The target was a NIPSNAP domain-containing protein from Gemmatimonadota.

Target sequence: MKTIHTSLAACLVIAAASGITETAGAQASTRAYREGSVIQVSYIRTKPGMFDRYMQYLDGPYKTNLEAQKAAGIVLDYGIYASDPRTPTDHDILLTVVYKNWGALDNLADRSDAIVNRALQSTPEQRAQQFIDRGAMRESLGSRTYQQLLLK

Starting nanobody, numbered sequentially along the chain: QVQLQESGGGLVQPGGSLRLSCAASGRIFRISNSSWFRQAPGKEREFVAVAYRSGGKTFYADSVQGRFTVSRDDAKNTVYLQMNSLKPEDTAVYYCAILVGGNYFIGDDYWGQGTQVTVSS

All structures and binding effects described here were predicted by computation, not measured in a laboratory.

## Round 1: position 105

Mutation of the binder's Phe105 to Trp, in CDR3, was predicted to be strongly affinity-enhancing. The starting design could not be placed reliably on the target, whereas Trp105 packed against target residues Pro61, Asn65, Val116, Leu120 and Gln130. The larger indole ring probably anchored the loop on this partly hydrophobic surface. The variant became the current lead.

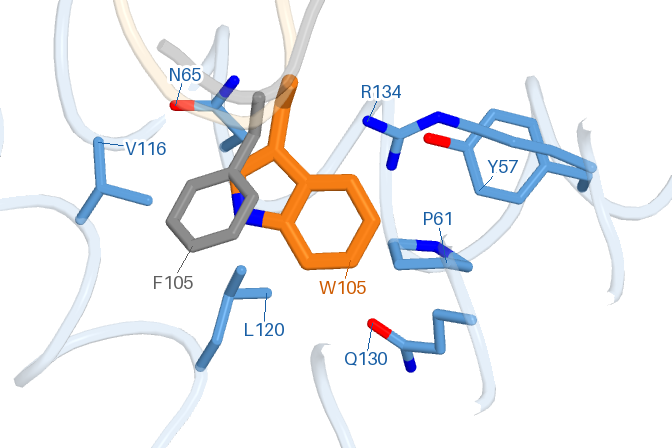
Phe105 (gray) to Trp (orange), with target residues in blue, including Pro61, Asn65, Val116 and Leu120. Only one of the repeated predictions is pictured each time, with dashes for its possible hydrogen bonds; the discussion ignores those that don't recur across predictions.

## Round 2: position 109

The Asp109 to Tyr variant, set against the current lead, was a far weaker predicted binder and was discarded. This CDR3 aspartate had formed salt bridges with the target's Arg134 and Arg138, which a neutral ring cannot replace. No dependable binding mode emerged.

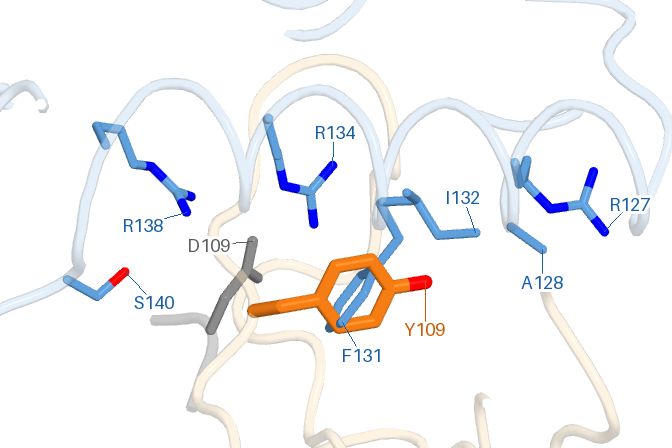
Asp109 to Tyr, overlaid on the earlier pose, with target Arg134 and Arg138.

## Round 3: positions 102 and 108

With Gly102 to Ser and Asp108 to Ser in CDR3, the binder appeared in the model to underperform the current lead, which was retained. Ser102 kept a backbone hydrogen bond to target Ala109 and added packing on target Leu108. Ser108, however, only grazed the strand where aspartate had packed on target Ser140 and Gly142 and hydrogen-bonded to Ser143, making it the likelier cause.

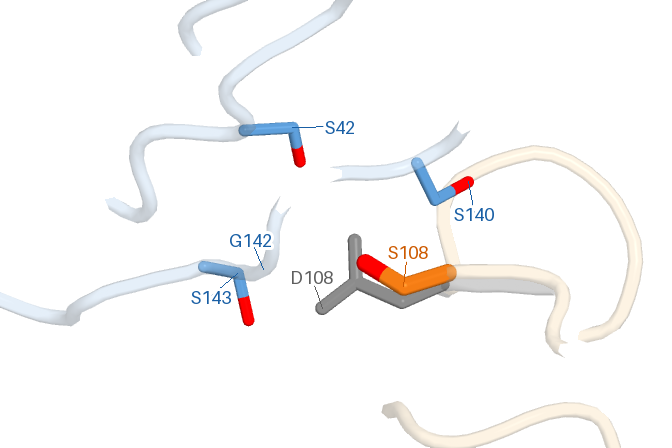
Asp108 to Ser, with target Ser140, Gly142 and Ser143.

## Round 4: positions 54 and 109

Versus the current lead, Ser54 to Asp with Asp109 to Leu was predicted to bind far worse, and the pair was dropped. No reliable pose was found. In CDR2, Ser54 had hydrogen-bonded to target Asp110, which another aspartate might repel, while Leu109 lacked the charge to pair with the target's arginines.

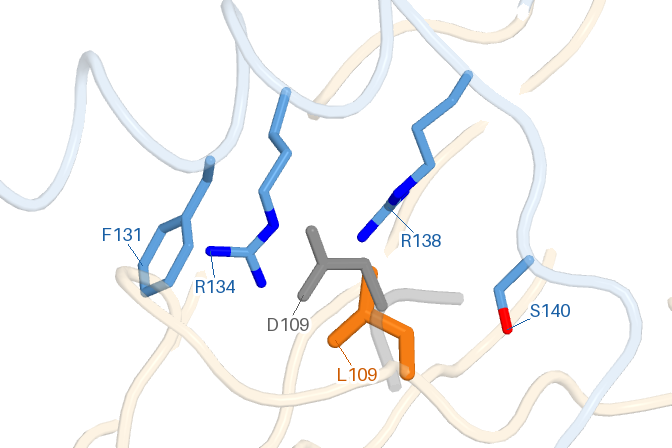
Asp109 to Leu, with target Phe131, Arg134 and Arg138.

## Round 5: positions 106 and 108

The variant combining Ile106 to Leu and Asp108 to His was expected to lose much of its affinity and was set aside. Its placement became uncertain. Either CDR3 mutation could have been responsible, by disturbing the packing of Ile106 on target Leu66 or the hydrogen bonding of Asp108 to target Ser143.

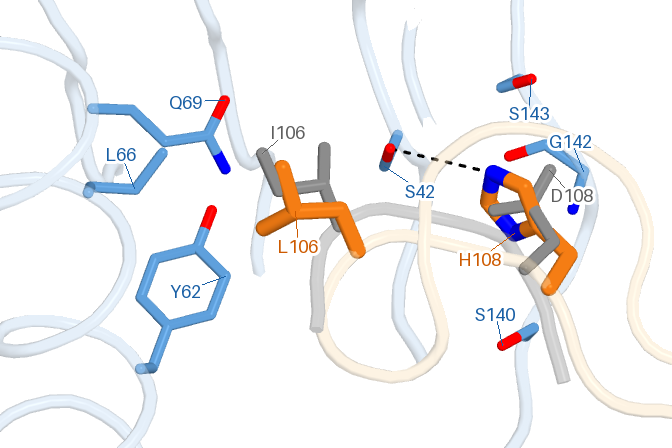
Ile106 to Leu and Asp108 to His, with target Leu66 and Ser143.

## Round 6: positions 99 and 106

Leu99 to Pro with Ile106 to Gly, both in CDR3, was judged computationally to bind worse, leaving the current lead unchanged. Pro99 packed on target Phe131, and new polar contacts included a salt bridge from binder Arg53 to target Asp110. These apparently failed to offset the packing lost between Ile106 and target Leu66, and between Asp108 and target Ser140.

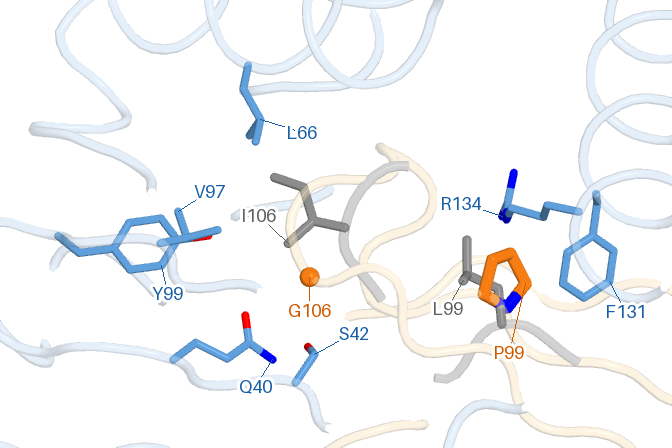
Leu99 to Pro and Ile106 to Gly, with target Leu66 and Phe131.

## Round 7: positions 53 and 104

Arg53 to Trp with Tyr104 to Phe was classed by prediction as affinity-enhancing and became the current lead. In CDR3, Phe104 gave up a hydrogen bond to the backbone of target Arg127 but kept packing on Arg127, Phe131 and Arg134, and added Gln130. Binder Trp105 also reached target Tyr62. Trp53, in CDR2, made no lasting contact, so closer CDR3 packing was a plausible explanation, although neither mutation was tested alone.

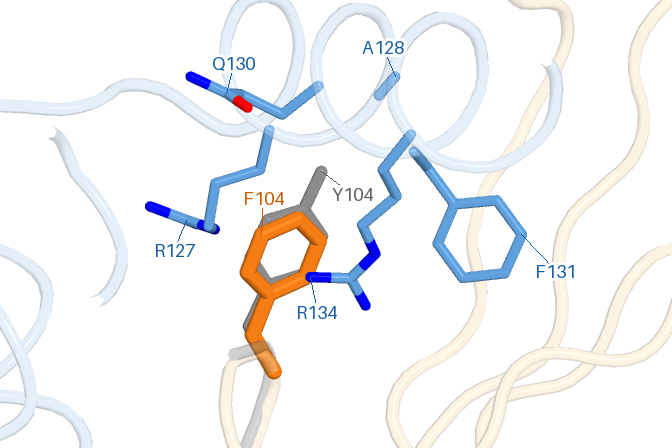
Tyr104 to Phe, with target Arg127, Gln130, Phe131 and Arg134.

## Round 8: position 109

The Asp109 to Tyr variant of the updated lead was modelled as a far weaker binder and was not kept. Again no convincing pose formed, suggesting that the salt bridges to target Arg134 and Arg138 remained essential.

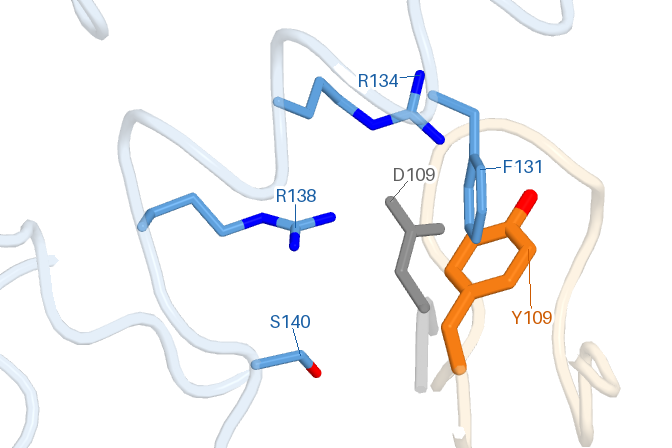
Asp109 to Tyr, with target Phe131, Arg134 and Arg138.

## Round 9: position 109

With Asp109 to Ala in place, the binder's predicted affinity fell far below that of the current lead, which stood. Even this small side chain left the complex poorly defined, so the bulk of tyrosine or leucine could not be the whole explanation.

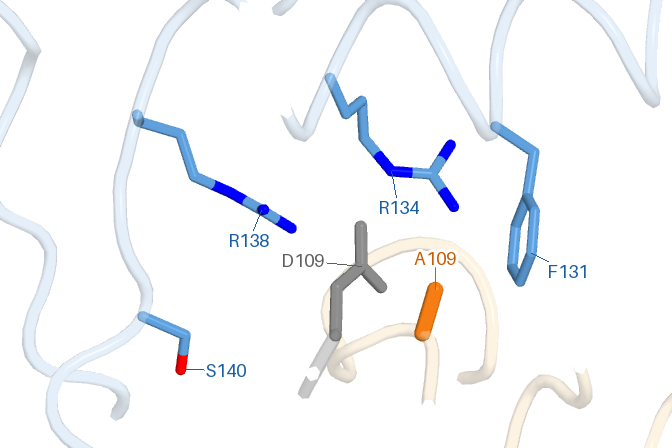
Asp109 to Ala, with target Arg134, Arg138 and Ser140.

## Round 10: position 109

Versus the current lead, Asp109 to Asn bound far worse in the prediction and was rejected. Asparagine closely matches aspartate in shape but is neutral. Its failure to yield a settled pose pointed to the charge pairing with target Arg134 and Arg138 as the requirement.

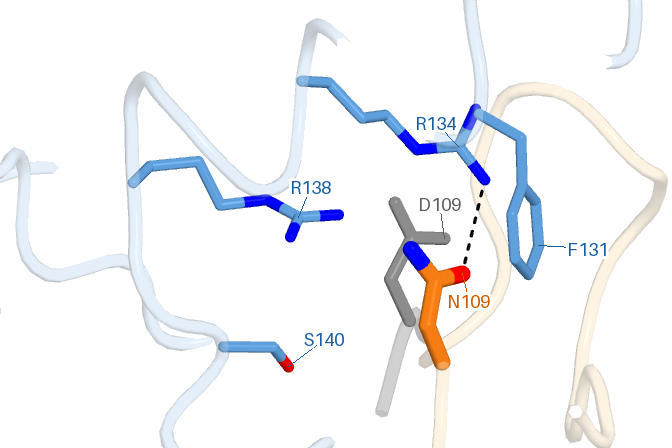
Asp109 to Asn, with target Arg134, Arg138 and Ser140.

## Round 11: positions 33 and 102

The variant carrying Asn33 to Phe and Gly102 to Phe was expected to gain affinity and became the current lead. In CDR1, Phe33 packed on target Phe131, where asparagine had made no persistent contact. Phe102 rested on target Leu105 and Leu108, a region glycine had only brushed, and binder Asn103 gained packing on target Val116. Burial of hydrophobic surface probably outweighed the lost backbone hydrogen bond between binder Ile106 and target Gln40.

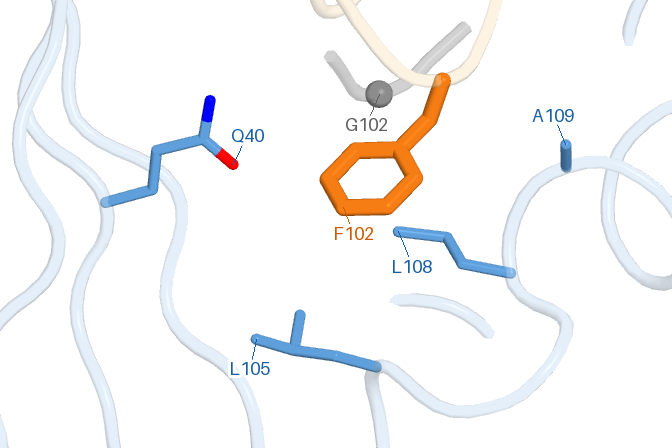
Gly102 to Phe, with target Leu105, Leu108 and Ala109.

## Round 12: positions 33 and 103

Phe33 to Leu with Asn103 to Asp was assessed against the current lead; its computed binding was far worse, and it went no further. Leu33 scarcely reached target Phe131. In CDR3, Asp103 kept the hydrogen bond to target Ser112 and added one to Gln69, but left Val116. Reduced hydrophobic contact at either site may have been the cause.

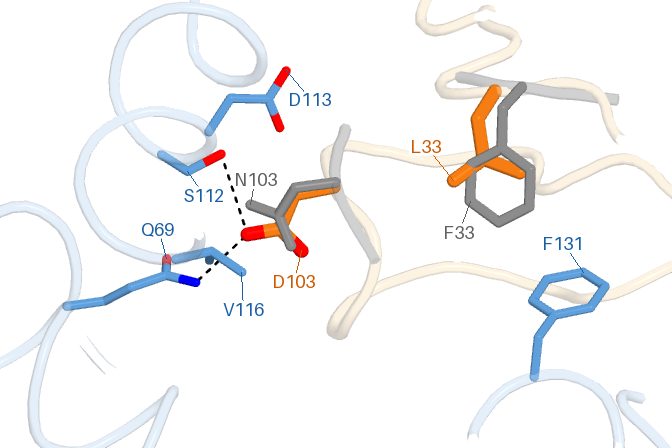
Phe33 to Leu and Asn103 to Asp, with target Ser112, Val116 and Phe131.

## Round 13: positions 104 and 105

Phe104 to Tyr with Trp105 to Phe was predicted to be strongly affinity-reducing, so the current lead was kept. Phe105 lost the packing on target Tyr57 and the hydrogen bond to Asn65, consistent with a smaller ring lacking the indole NH. Tyr104 gained contacts with target Leu120 and the Phe131 backbone but no longer packed on Arg127 or Gln130.

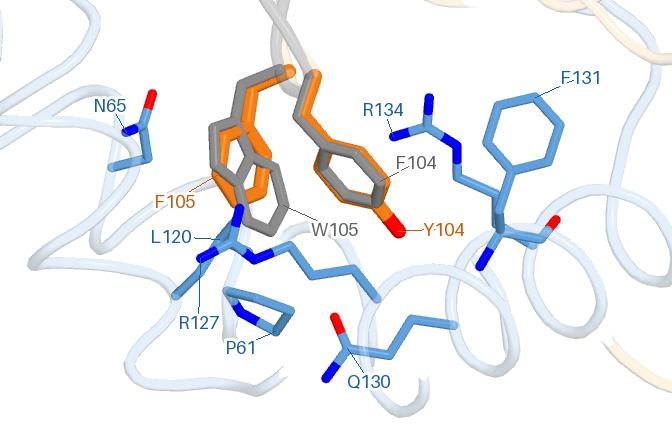
Phe104 to Tyr and Trp105 to Phe, with target Asn65, Arg127 and Gln130.

## Round 14: positions 98 and 104

The variant with Ile98 to Pro and Phe104 to Gly was a far weaker predicted binder than the current lead and was abandoned. It could not be positioned with confidence. Glycine removed the ring lying against the target's Arg127 to Arg134 helix. Ile98 had made only marginal contact, but proline there may have distorted the base of CDR3.

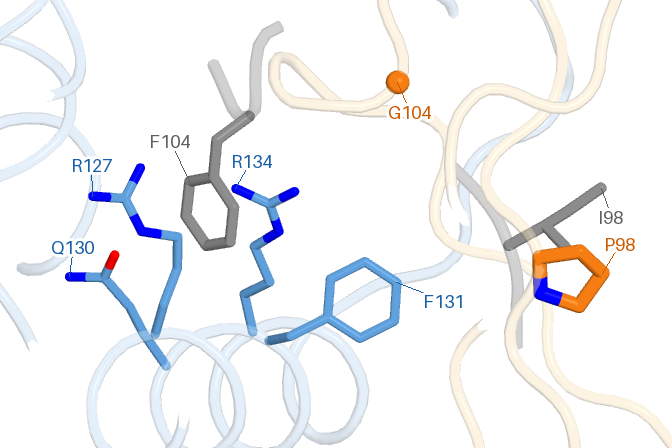
Ile98 to Pro and Phe104 to Gly, overlaid on the earlier pose, with target Arg127, Phe131 and Arg134.

## Round 15: position 109

With Asp109 to Asn in this later background, the modelled binder fell far short of the current lead, which remained in place. A pose survived this time, showing Asn109 hydrogen-bonded to target Arg134 but without the salt bridges or the backbone bond to Ser140. Binder Trp105 also lost its packing on target Tyr62. A neutral hydrogen bond seemed a poor substitute for charge pairing.

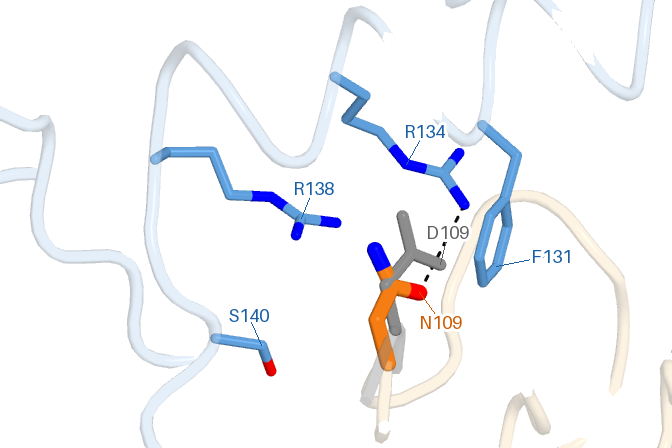
Asp109 to Asn, with target Phe131, Arg134, Arg138 and Ser140.

## Round 16: positions 59 and 106

Versus the current lead, Phe59 to Leu with Ile106 to Val was computed to bind worse and was not adopted. Leu59, in CDR2, still packed on target Pro124, and Val106 packed on target Gln40, which isoleucine had only skimmed. Binder Asn103 slipped off target Val116, but the contacts did not clearly explain the decline.

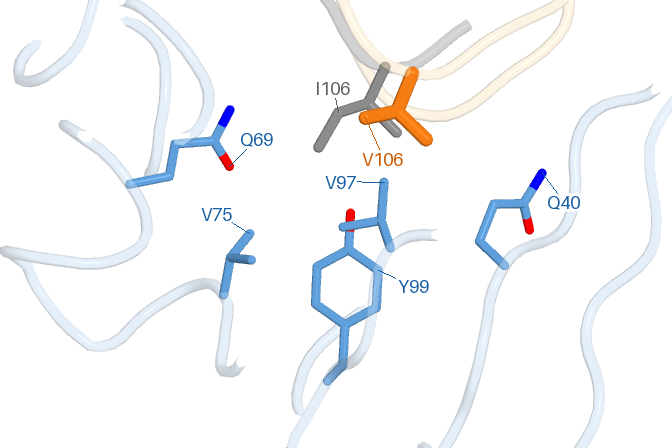
Ile106 to Val, with target Gln40, Val97 and Tyr99.

## Round 17: positions 105 and 108

The variant pairing Trp105 to Leu with Asp108 to Tyr was expected to lose affinity sharply and was discarded. No credible pose remained. Leucine was probably too small to cover the tryptophan's site, and tyrosine may have been unable to reproduce the aspartate's hydrogen bonds to target Ser143.

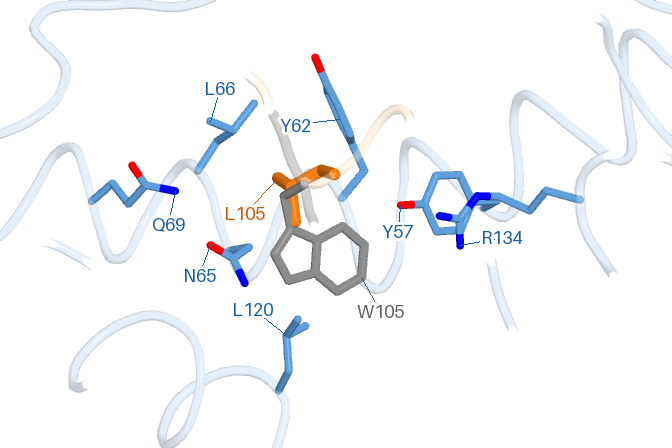
Trp105 to Leu, with target Tyr57, Tyr62, Asn65 and Leu120.

## Round 18: position 102

Phe102 to Leu was compared with the current lead; its predicted binding was far worse, and phenylalanine stayed. Leu102 still packed on target Leu108 but not Leu105, while binder Asn103 and Phe104 lost packing on target Val116 and Gln130, respectively. The ring's reach, beyond hydrophobicity alone, appeared to help seat the loop.

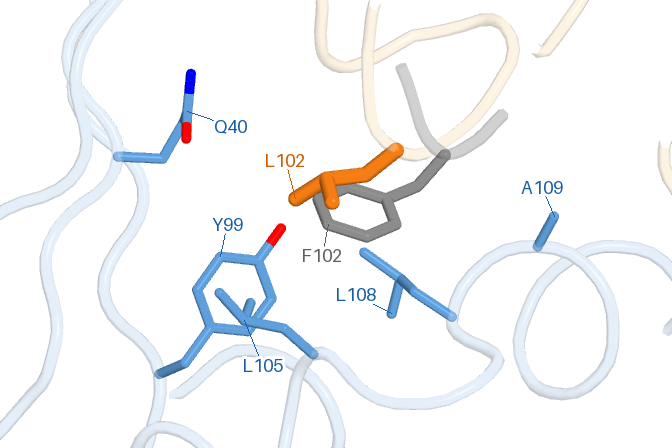
Phe102 to Leu, with target Leu105, Leu108 and Ala109.

## The final design

The design from round 11 was the best overall, with a confidently modelled interface and far better predicted binding than the start. It carried Asn33 to Phe, Arg53 to Trp, Gly102 to Phe, Tyr104 to Phe and Phe105 to Trp.

Final sequence: QVQLQESGGGLVQPGGSLRLSCAASGRIFRISFSSWFRQAPGKEREFVAVAYWSGGKTFYADSVQGRFTVSRDDAKNTVYLQMNSLKPEDTAVYYCAILVGFNFWIGDDYWGQGTQVTVSS

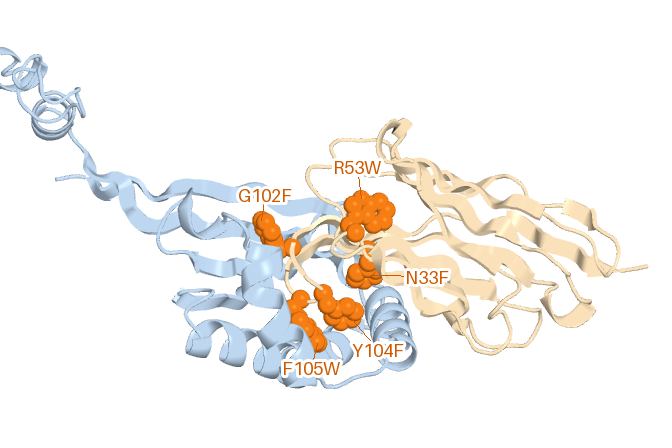
The final complex, with the target pale blue, the binder pale orange and mutated side chains as orange spheres.

The predictions favored an interface carried mainly by CDR3. Single mutations supported tryptophan at binder position 105, against target Tyr57, Pro61, Tyr62, Asn65, Val116 and Leu120; aspartate at 109, paired with target Arg134 and Arg138; and phenylalanine at 102, across target Leu105 and Leu108. Paired mutations gave less certain support for phenylalanine at 33 and 104, both against target Phe131, asparagine at 103 beside target Ser112, and aspartate at 108 bonded to target Ser143. The binder's framework residues Phe37, Phe47 and Trp111 also packed on the helix bearing Phe131, but were never varied. Above all, the predictions argued against neutralizing binder position 109 or shrinking the aromatic side chains at 102 and 105.